Substitutions in a minibinder against a CdiI immunity protein

This site posed a mixed chemical problem. Exposed carboxylates and loop backbone lay alongside a helical surface of small polar side chains, lysines and a few hydrophobic groups, and a binder covering such a surface has to compensate the polar groups for the water they lose. The target was a CdiI immunity protein domain-containing protein from Micromonosporaceae, and the binder was a 76-residue minibinder.

Target sequence: MREQNAEPAIDVVRAFLGFKVADAEDLDEIRADLRQTAQVSTRKLRRELAAFEAVLADPPPGELARMVAGEGNWVLDDPSDAAAVAFLGQLAQILRETLDETN

Starting binder: SGKQLGGVSEEEYQRRRARKRKADEVFKLLVQLLAQSESKGVPVDRVIAMMENLLNNPMTDEQLAALEAEVRRLLG

All structures and outcomes here were computed rather than measured, with each effect judged by comparing predicted interfaces.

In the starting model, the binder's N-terminal loop lay against target residues V21 to E25 and N73 to V75. Its first helix faced the target's acidic D23, E25, E29 and D33, and its second helix met the target's Q36, T37, V40, S41 and K44. Each variant was built on the running best, initially the starting binder, and compared with it.

1. The L55N change was predicted to help binding. In the binder's second helix, leucine had rested against target Q36, T37 and V40, with a backbone hydrogen bond to target K20. Asparagine kept that bond and the T37 contact, left V40 and formed a hydrogen bond with Q36, while binder E52 came into contact with V40. A small amide probably suited these partly polar surroundings better than a hydrocarbon. L55N was carried forward.

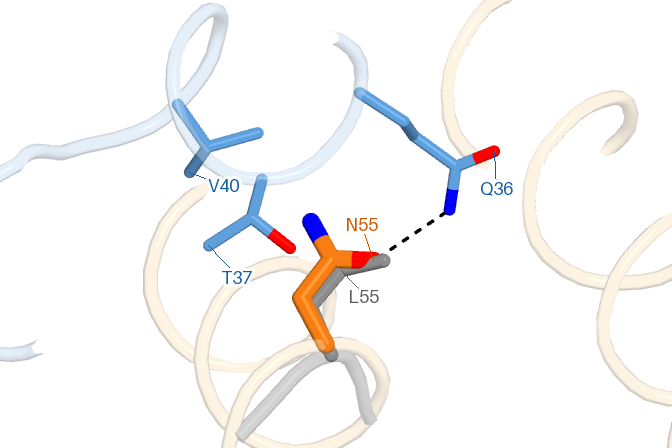
L55N is shown with the old side chain in gray, the new one in orange, and target Q36, T37 and V40 in blue. Dashes in these pictures mark polar contacts in a single prediction; the description keeps to bonds found in a majority of the models.

2. With F27Y, predicted binding improved relative to the running best. The ring at this first-helix position lay against target Q36 and V40 both before and after. Tyrosine's hydroxyl may have been more comfortable at a partly polar edge, but no new hydrogen bond appeared, and the contacts did not explain the gain. F27Y was kept.

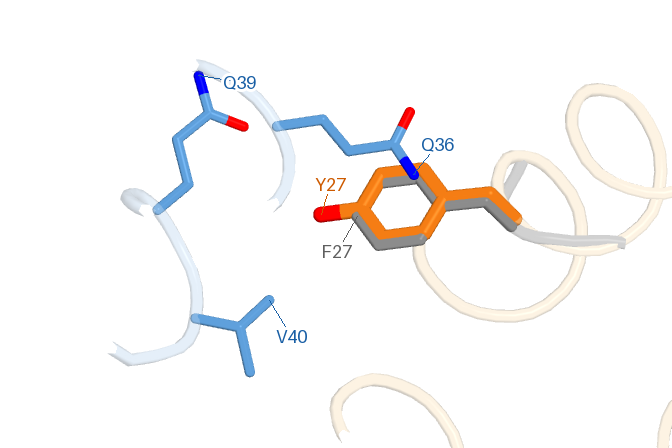
F27Y is shown with target Q36, Q39 and V40.

3. Once the binder acquired Y13W, the complex was predicted to be more stable. Like the tyrosine before it, this first-helix tryptophan leaned on target D23. Elsewhere, binder S1 gained contact with target E25, and binder K20 lost its salt bridge to target E29. The larger ring may have covered the target loop more fully, although it found no new partner. Y13W joined the running best.

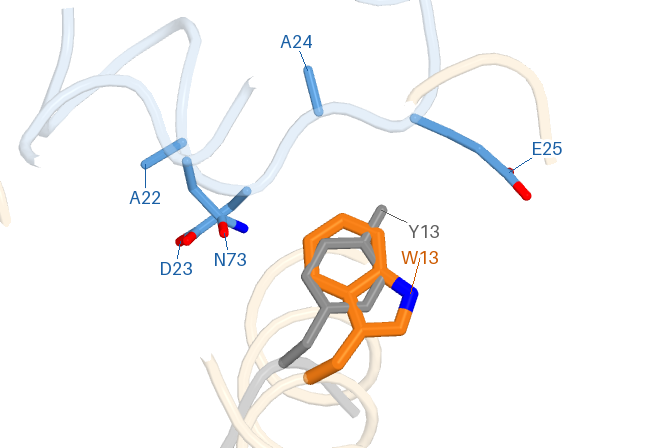
Y13W is shown with target A22, D23, A24, E25 and N73.

4. R16S yielded a binder predicted to be about equivalent to the running best. Arginine, in the first helix, had lain against target D23 and formed a salt bridge with it, whereas serine offered D23 a hydrogen bond. A neutral donor apparently served this carboxylate about as well as a charged one. The binder kept R16.

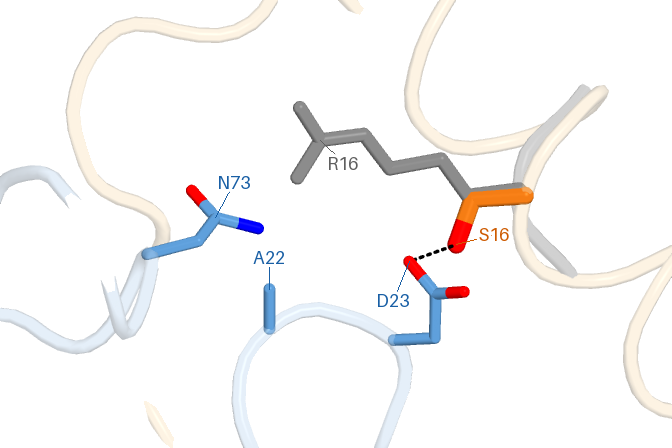
R16S is shown with target A22, D23 and N73.

5. A23R was a neutral change in the prediction. The first-helix alanine had no consistent partner, while arginine reached target F19. Binder K3 also settled against target N73, and binder D24 no longer sat near the like charges of target E29 and D33, but binder S1 lost target E25. These shifts brought no net benefit, and the substitution was dropped.

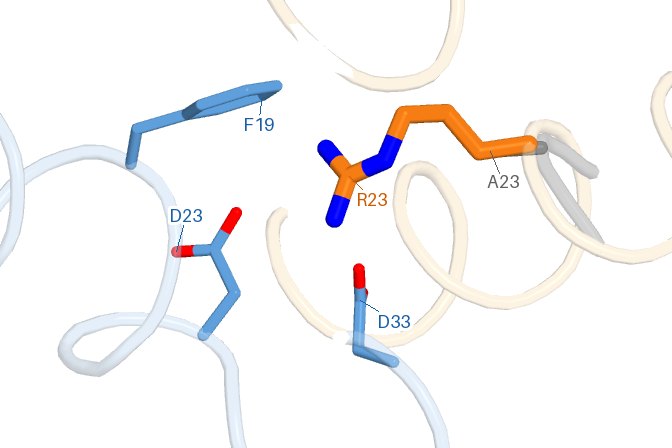
A23R is shown with target F19, D23 and D33.

6. Predicted engagement of the target waned with W13R. Arginine traded the ring's contact with target D23 for a salt bridge to target E25, and binder K20 regained its bridge to target E29. However, the binder's N-terminal loop lost the S1 contact with target E25, the Q4 backbone hydrogen bond with target V75 and the V8 contact with target N73. Tryptophan may have helped seat that loop in a way that extra charge pairing could not replace. W13 stayed.

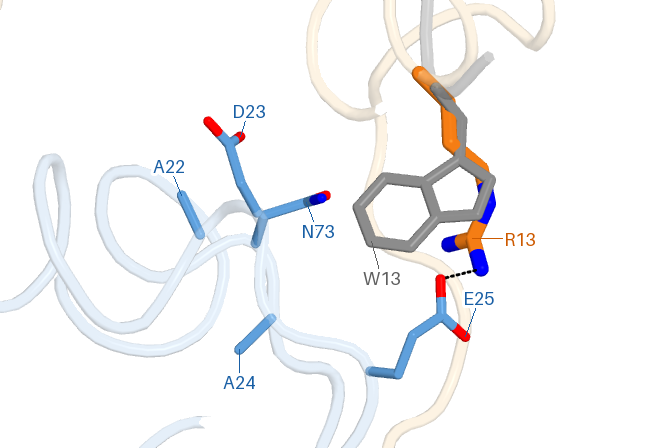
W13R is shown with target A22, D23, A24, E25 and N73.

7. The Q4K change was neutral for predicted binding. In the N-terminal loop, glutamine and lysine each rested on target V75 and made a backbone-to-backbone hydrogen bond with it. That bond needs no particular side-chain tip, which probably explains why the added charge mattered little. Q4 was retained.

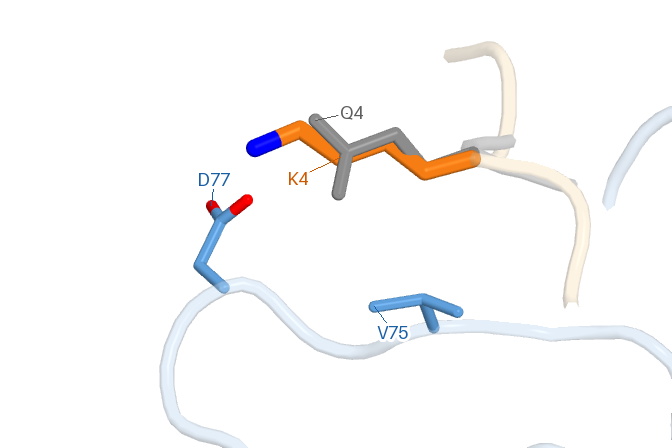
Q4K is shown with target V75 and D77.

8. With N56Y, predicted binding deteriorated sharply. The second-helix asparagine had lain against target K44 and hydrogen-bonded to it through the binder backbone. Tyrosine preserved this, touched target T37 and hydrogen-bonded to the side chain and backbone of target S41, while binder E52 lost its packing against S41. The bulky ring may have crowded this corner, but the contacts alone did not explain so large a loss. N56 stayed.

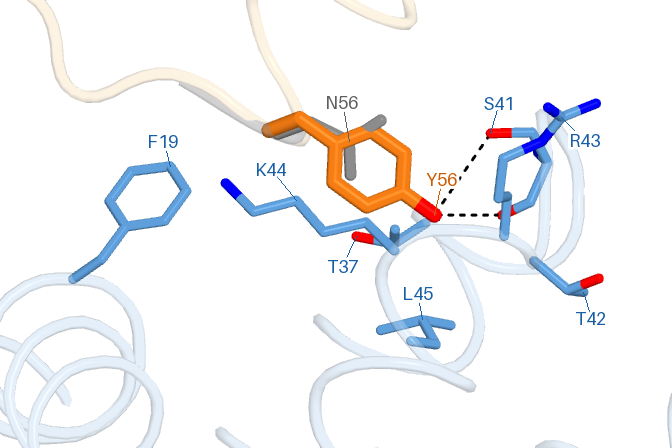
N56Y is shown with nearby target residues, including F19, T37, S41 and K44.

9. With L64V in the binder, the complex was expected to be about as stable as before. Neither residue at this third-helix position made lasting contact with the target, so shortening the hydrophobic side chain presumably left the interface undisturbed. The substitution was not carried forward.

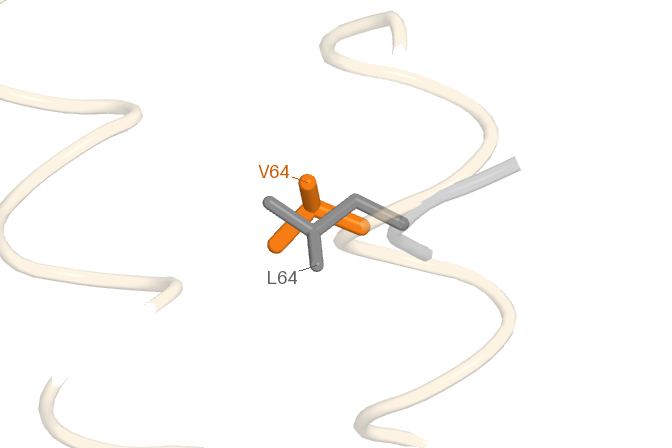
L64V is shown with no target residue close enough to be drawn.

10. I48F gave a binder whose modelled binding roughly matched the running best. Isoleucine in the second helix only grazed target V40, and phenylalanine did the same. Binder Y27 lost contact with V40, and binder S1 with target E25, without evident cost. The ring seemed to add nothing at this fringe position, and I48 remained.

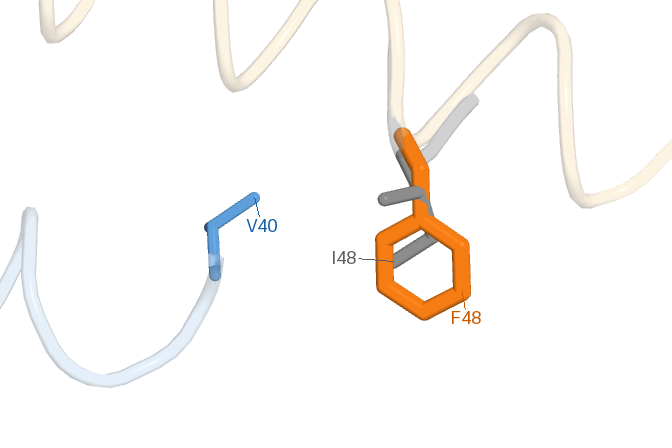
I48F is shown with target V40.

11. N55D was a large predicted setback. Aspartate kept the backbone hydrogen bond to target K20 and the contact with target T37, but lost the hydrogen bond to target Q36. Binder E52 let go of target S41, and binder Y27 exchanged its contact with target V40 for a hydrogen bond to the Q36 backbone. A restored salt bridge between binder K20 and target E29 did not compensate. Since leucine had also been workable here, the likely problem was a partly buried negative charge, beyond the missing hydrogen bond. N55 was retained.

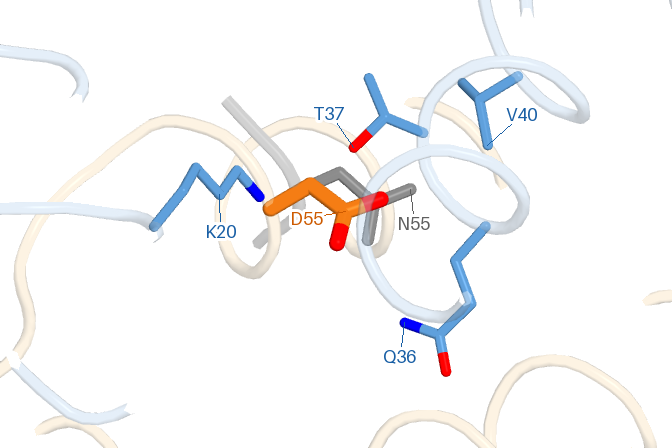
N55D is shown with target K20, Q36, T37 and V40.

12. Predicted engagement by the S1N variant persisted essentially unchanged. Serine at the binder's N-terminus had touched target E25, whereas asparagine found no regular partner. Chain ends are often mobile, and this contact was probably worth little. The running best kept S1.

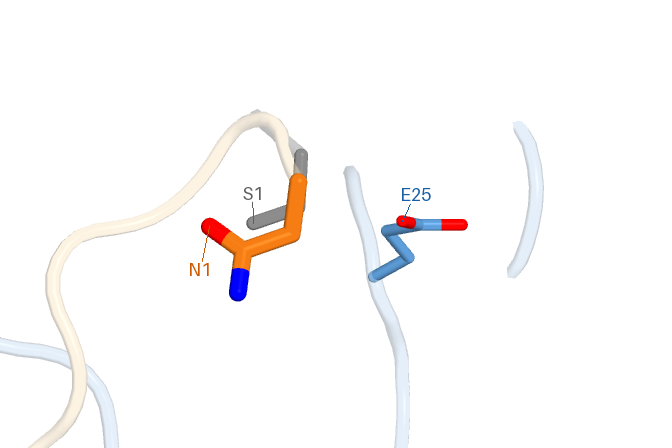
S1N is shown with target E25.

13. The R16N change made little difference to computed binding. Asparagine stayed against target D23 and replaced arginine's salt bridge with a hydrogen bond. Binder K20 paired with target E29 again, and binder D24 was no longer close to E29. Together with the serine result, this suggested that position 16 did not need a positive charge. R16N was not adopted.

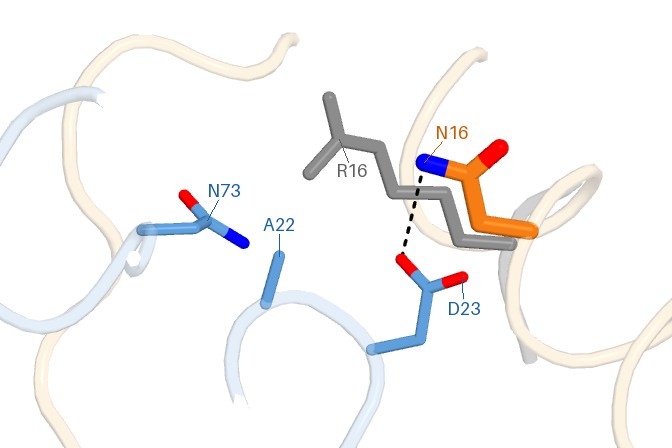
R16N is shown with target A22, D23 and N73.

14. With R17V, predicted binding fell far below the running best. From the first helix, arginine had hydrogen-bonded to the backbone of target D23 and formed salt bridges with target E25 and E29. Valine made no sustained contact, and new interactions of binder K20 with D23 and E29 did not rescue it. A short hydrophobic side chain could neither reach nor satisfy this acidic cluster, which probably accounted for the loss. R17 stayed.

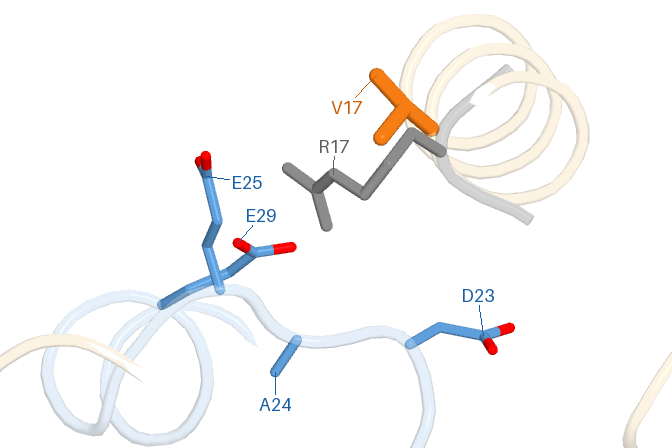
R17V is shown with target D23, A24, E25 and E29.

15. When the binder acquired S1D, the modelled complex was about as stable as before. Aspartate gave up serine's contact with target E25, just as asparagine had. Even a negative charge was tolerated, perhaps because the terminus could lie away from the acidic surface. The substitution was dropped.

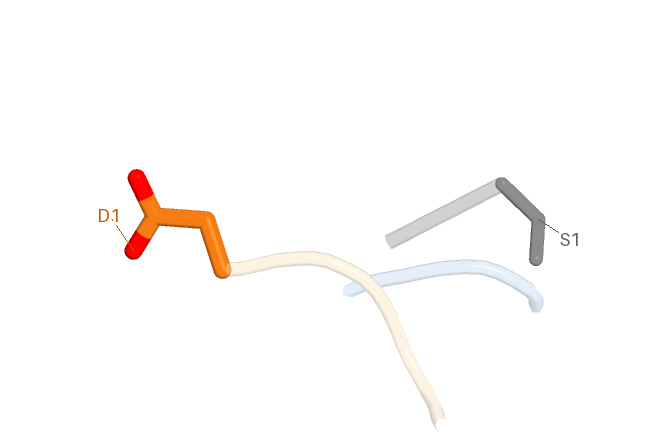
S1D is shown with the old binder laid onto the new pose and no target residue close enough to be drawn.

16. I48M yielded a binder predicted to be on a par with the running best. Methionine made fuller contact with target V40 than isoleucine had, but binder Y27 and E52 both lost theirs, and binder S1 left target E25. Packing around V40 seemed to have been merely redistributed. I48 remained.

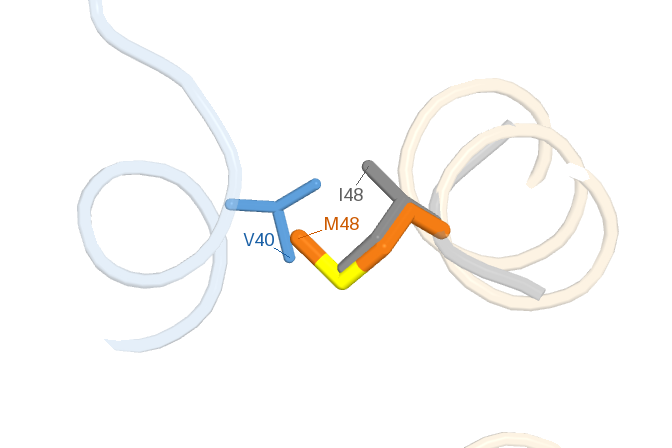
I48M is shown with target V40.

17. L54W was a major setback in the prediction. The second-helix leucine had only brushed target F19, and tryptophan made similarly marginal contact with target F19 and Q36. Binder N55 gained a hydrogen bond to target T37, but binder E52 lost its bond to target S41, and binder K20 and Y27 came away from target E29 and V40, respectively. These scattered changes suggested that the large ring had disturbed how the helices sat. L54 was retained.

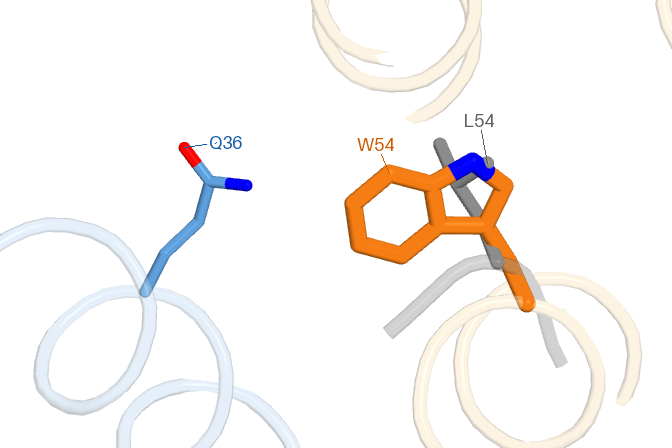
L54W is shown with target Q36.

18. Modelled engagement of the target weakened with M51V. Both side chains touched target V40 from the second helix, but with valine, binder Y27 lost V40 and binder E52 no longer lay against target S41. The long, flexible methionine may have supported the local fit better than valine, which is branched near the backbone and less favorable in helices. M51 stayed.

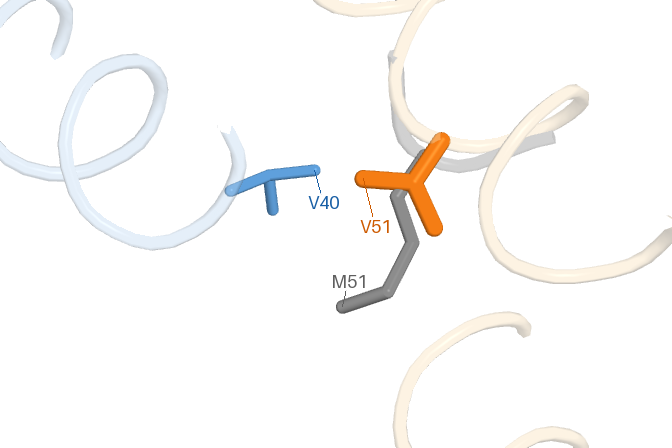
M51V is shown with target V40.

19. The R17K change was predicted to hurt binding. Lysine kept the salt bridge to target E25 but lost both the bridge to target E29 and the hydrogen bond to the target's D23 backbone. Binder K20 picked up E29 and binder W13 touched E25, without making up the difference. The loss was smaller than with valine, suggesting that charge did part of the job and arginine's broad guanidinium group, which can donate in several directions, did the rest. R17 was kept.

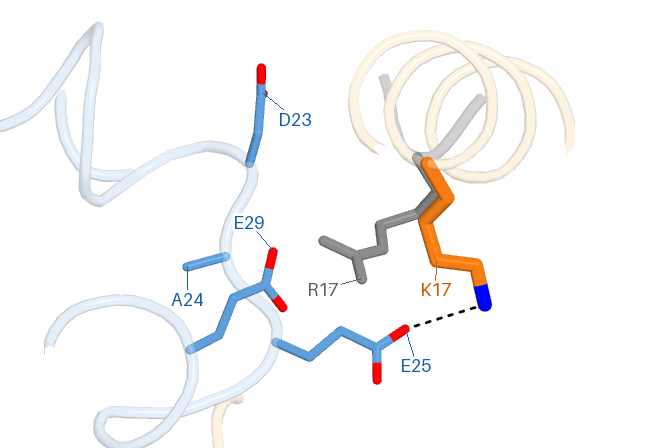
R17K is shown with target D23, A24, E25 and E29.

The best design overall was Y13W/F27Y/L55N. Its predicted binding was far better than that of the starting binder, and its interface was modelled with confidence.

Final binder: SGKQLGGVSEEEWQRRRARKRKADEVYKLLVQLLAQSESKGVPVDRVIAMMENLNNNPMTDEQLAALEAEVRRLLG

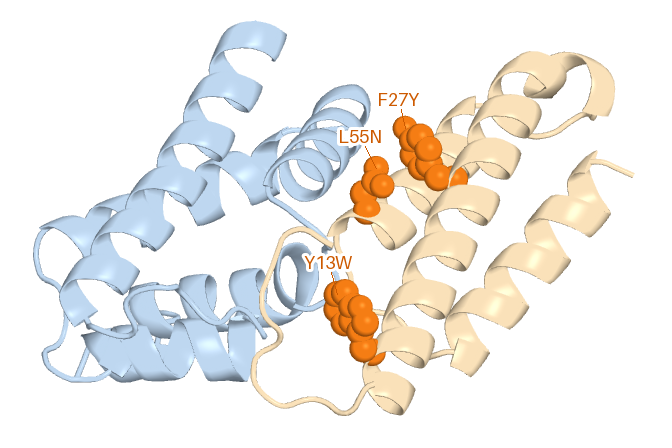
The whole final complex is shown with the target in pale blue, the binder in pale orange and the side chains that differ from the start as orange spheres.

On the acidic side of this target, the predictions favored arginine at binder position 17, spanning target E25, E29 and the D23 backbone, and tryptophan at position 13, lying against D23. Around target Q36, T37 and V40, they favored a neutral amide at binder position 55, tyrosine at 27 and methionine over valine at 51. The final model also held the binder's N-terminal loop through hydrogen bonds from K3 and the loop backbone, and linked binder K20 to target D33 and binder E52 to target S41, although those three binder residues were never substituted.

Binder positions 1, 4, 16, 23, 48 and 64 tolerated the substitutions tried but gained nothing from them. The predictions most strongly disfavored valine at binder position 17, a carboxylate at 55 and bulky aromatics at 54 or 56. They also gave no automatic reward for new polar contacts, since arginine at 13 and tyrosine at 56 both made them and still fared worse.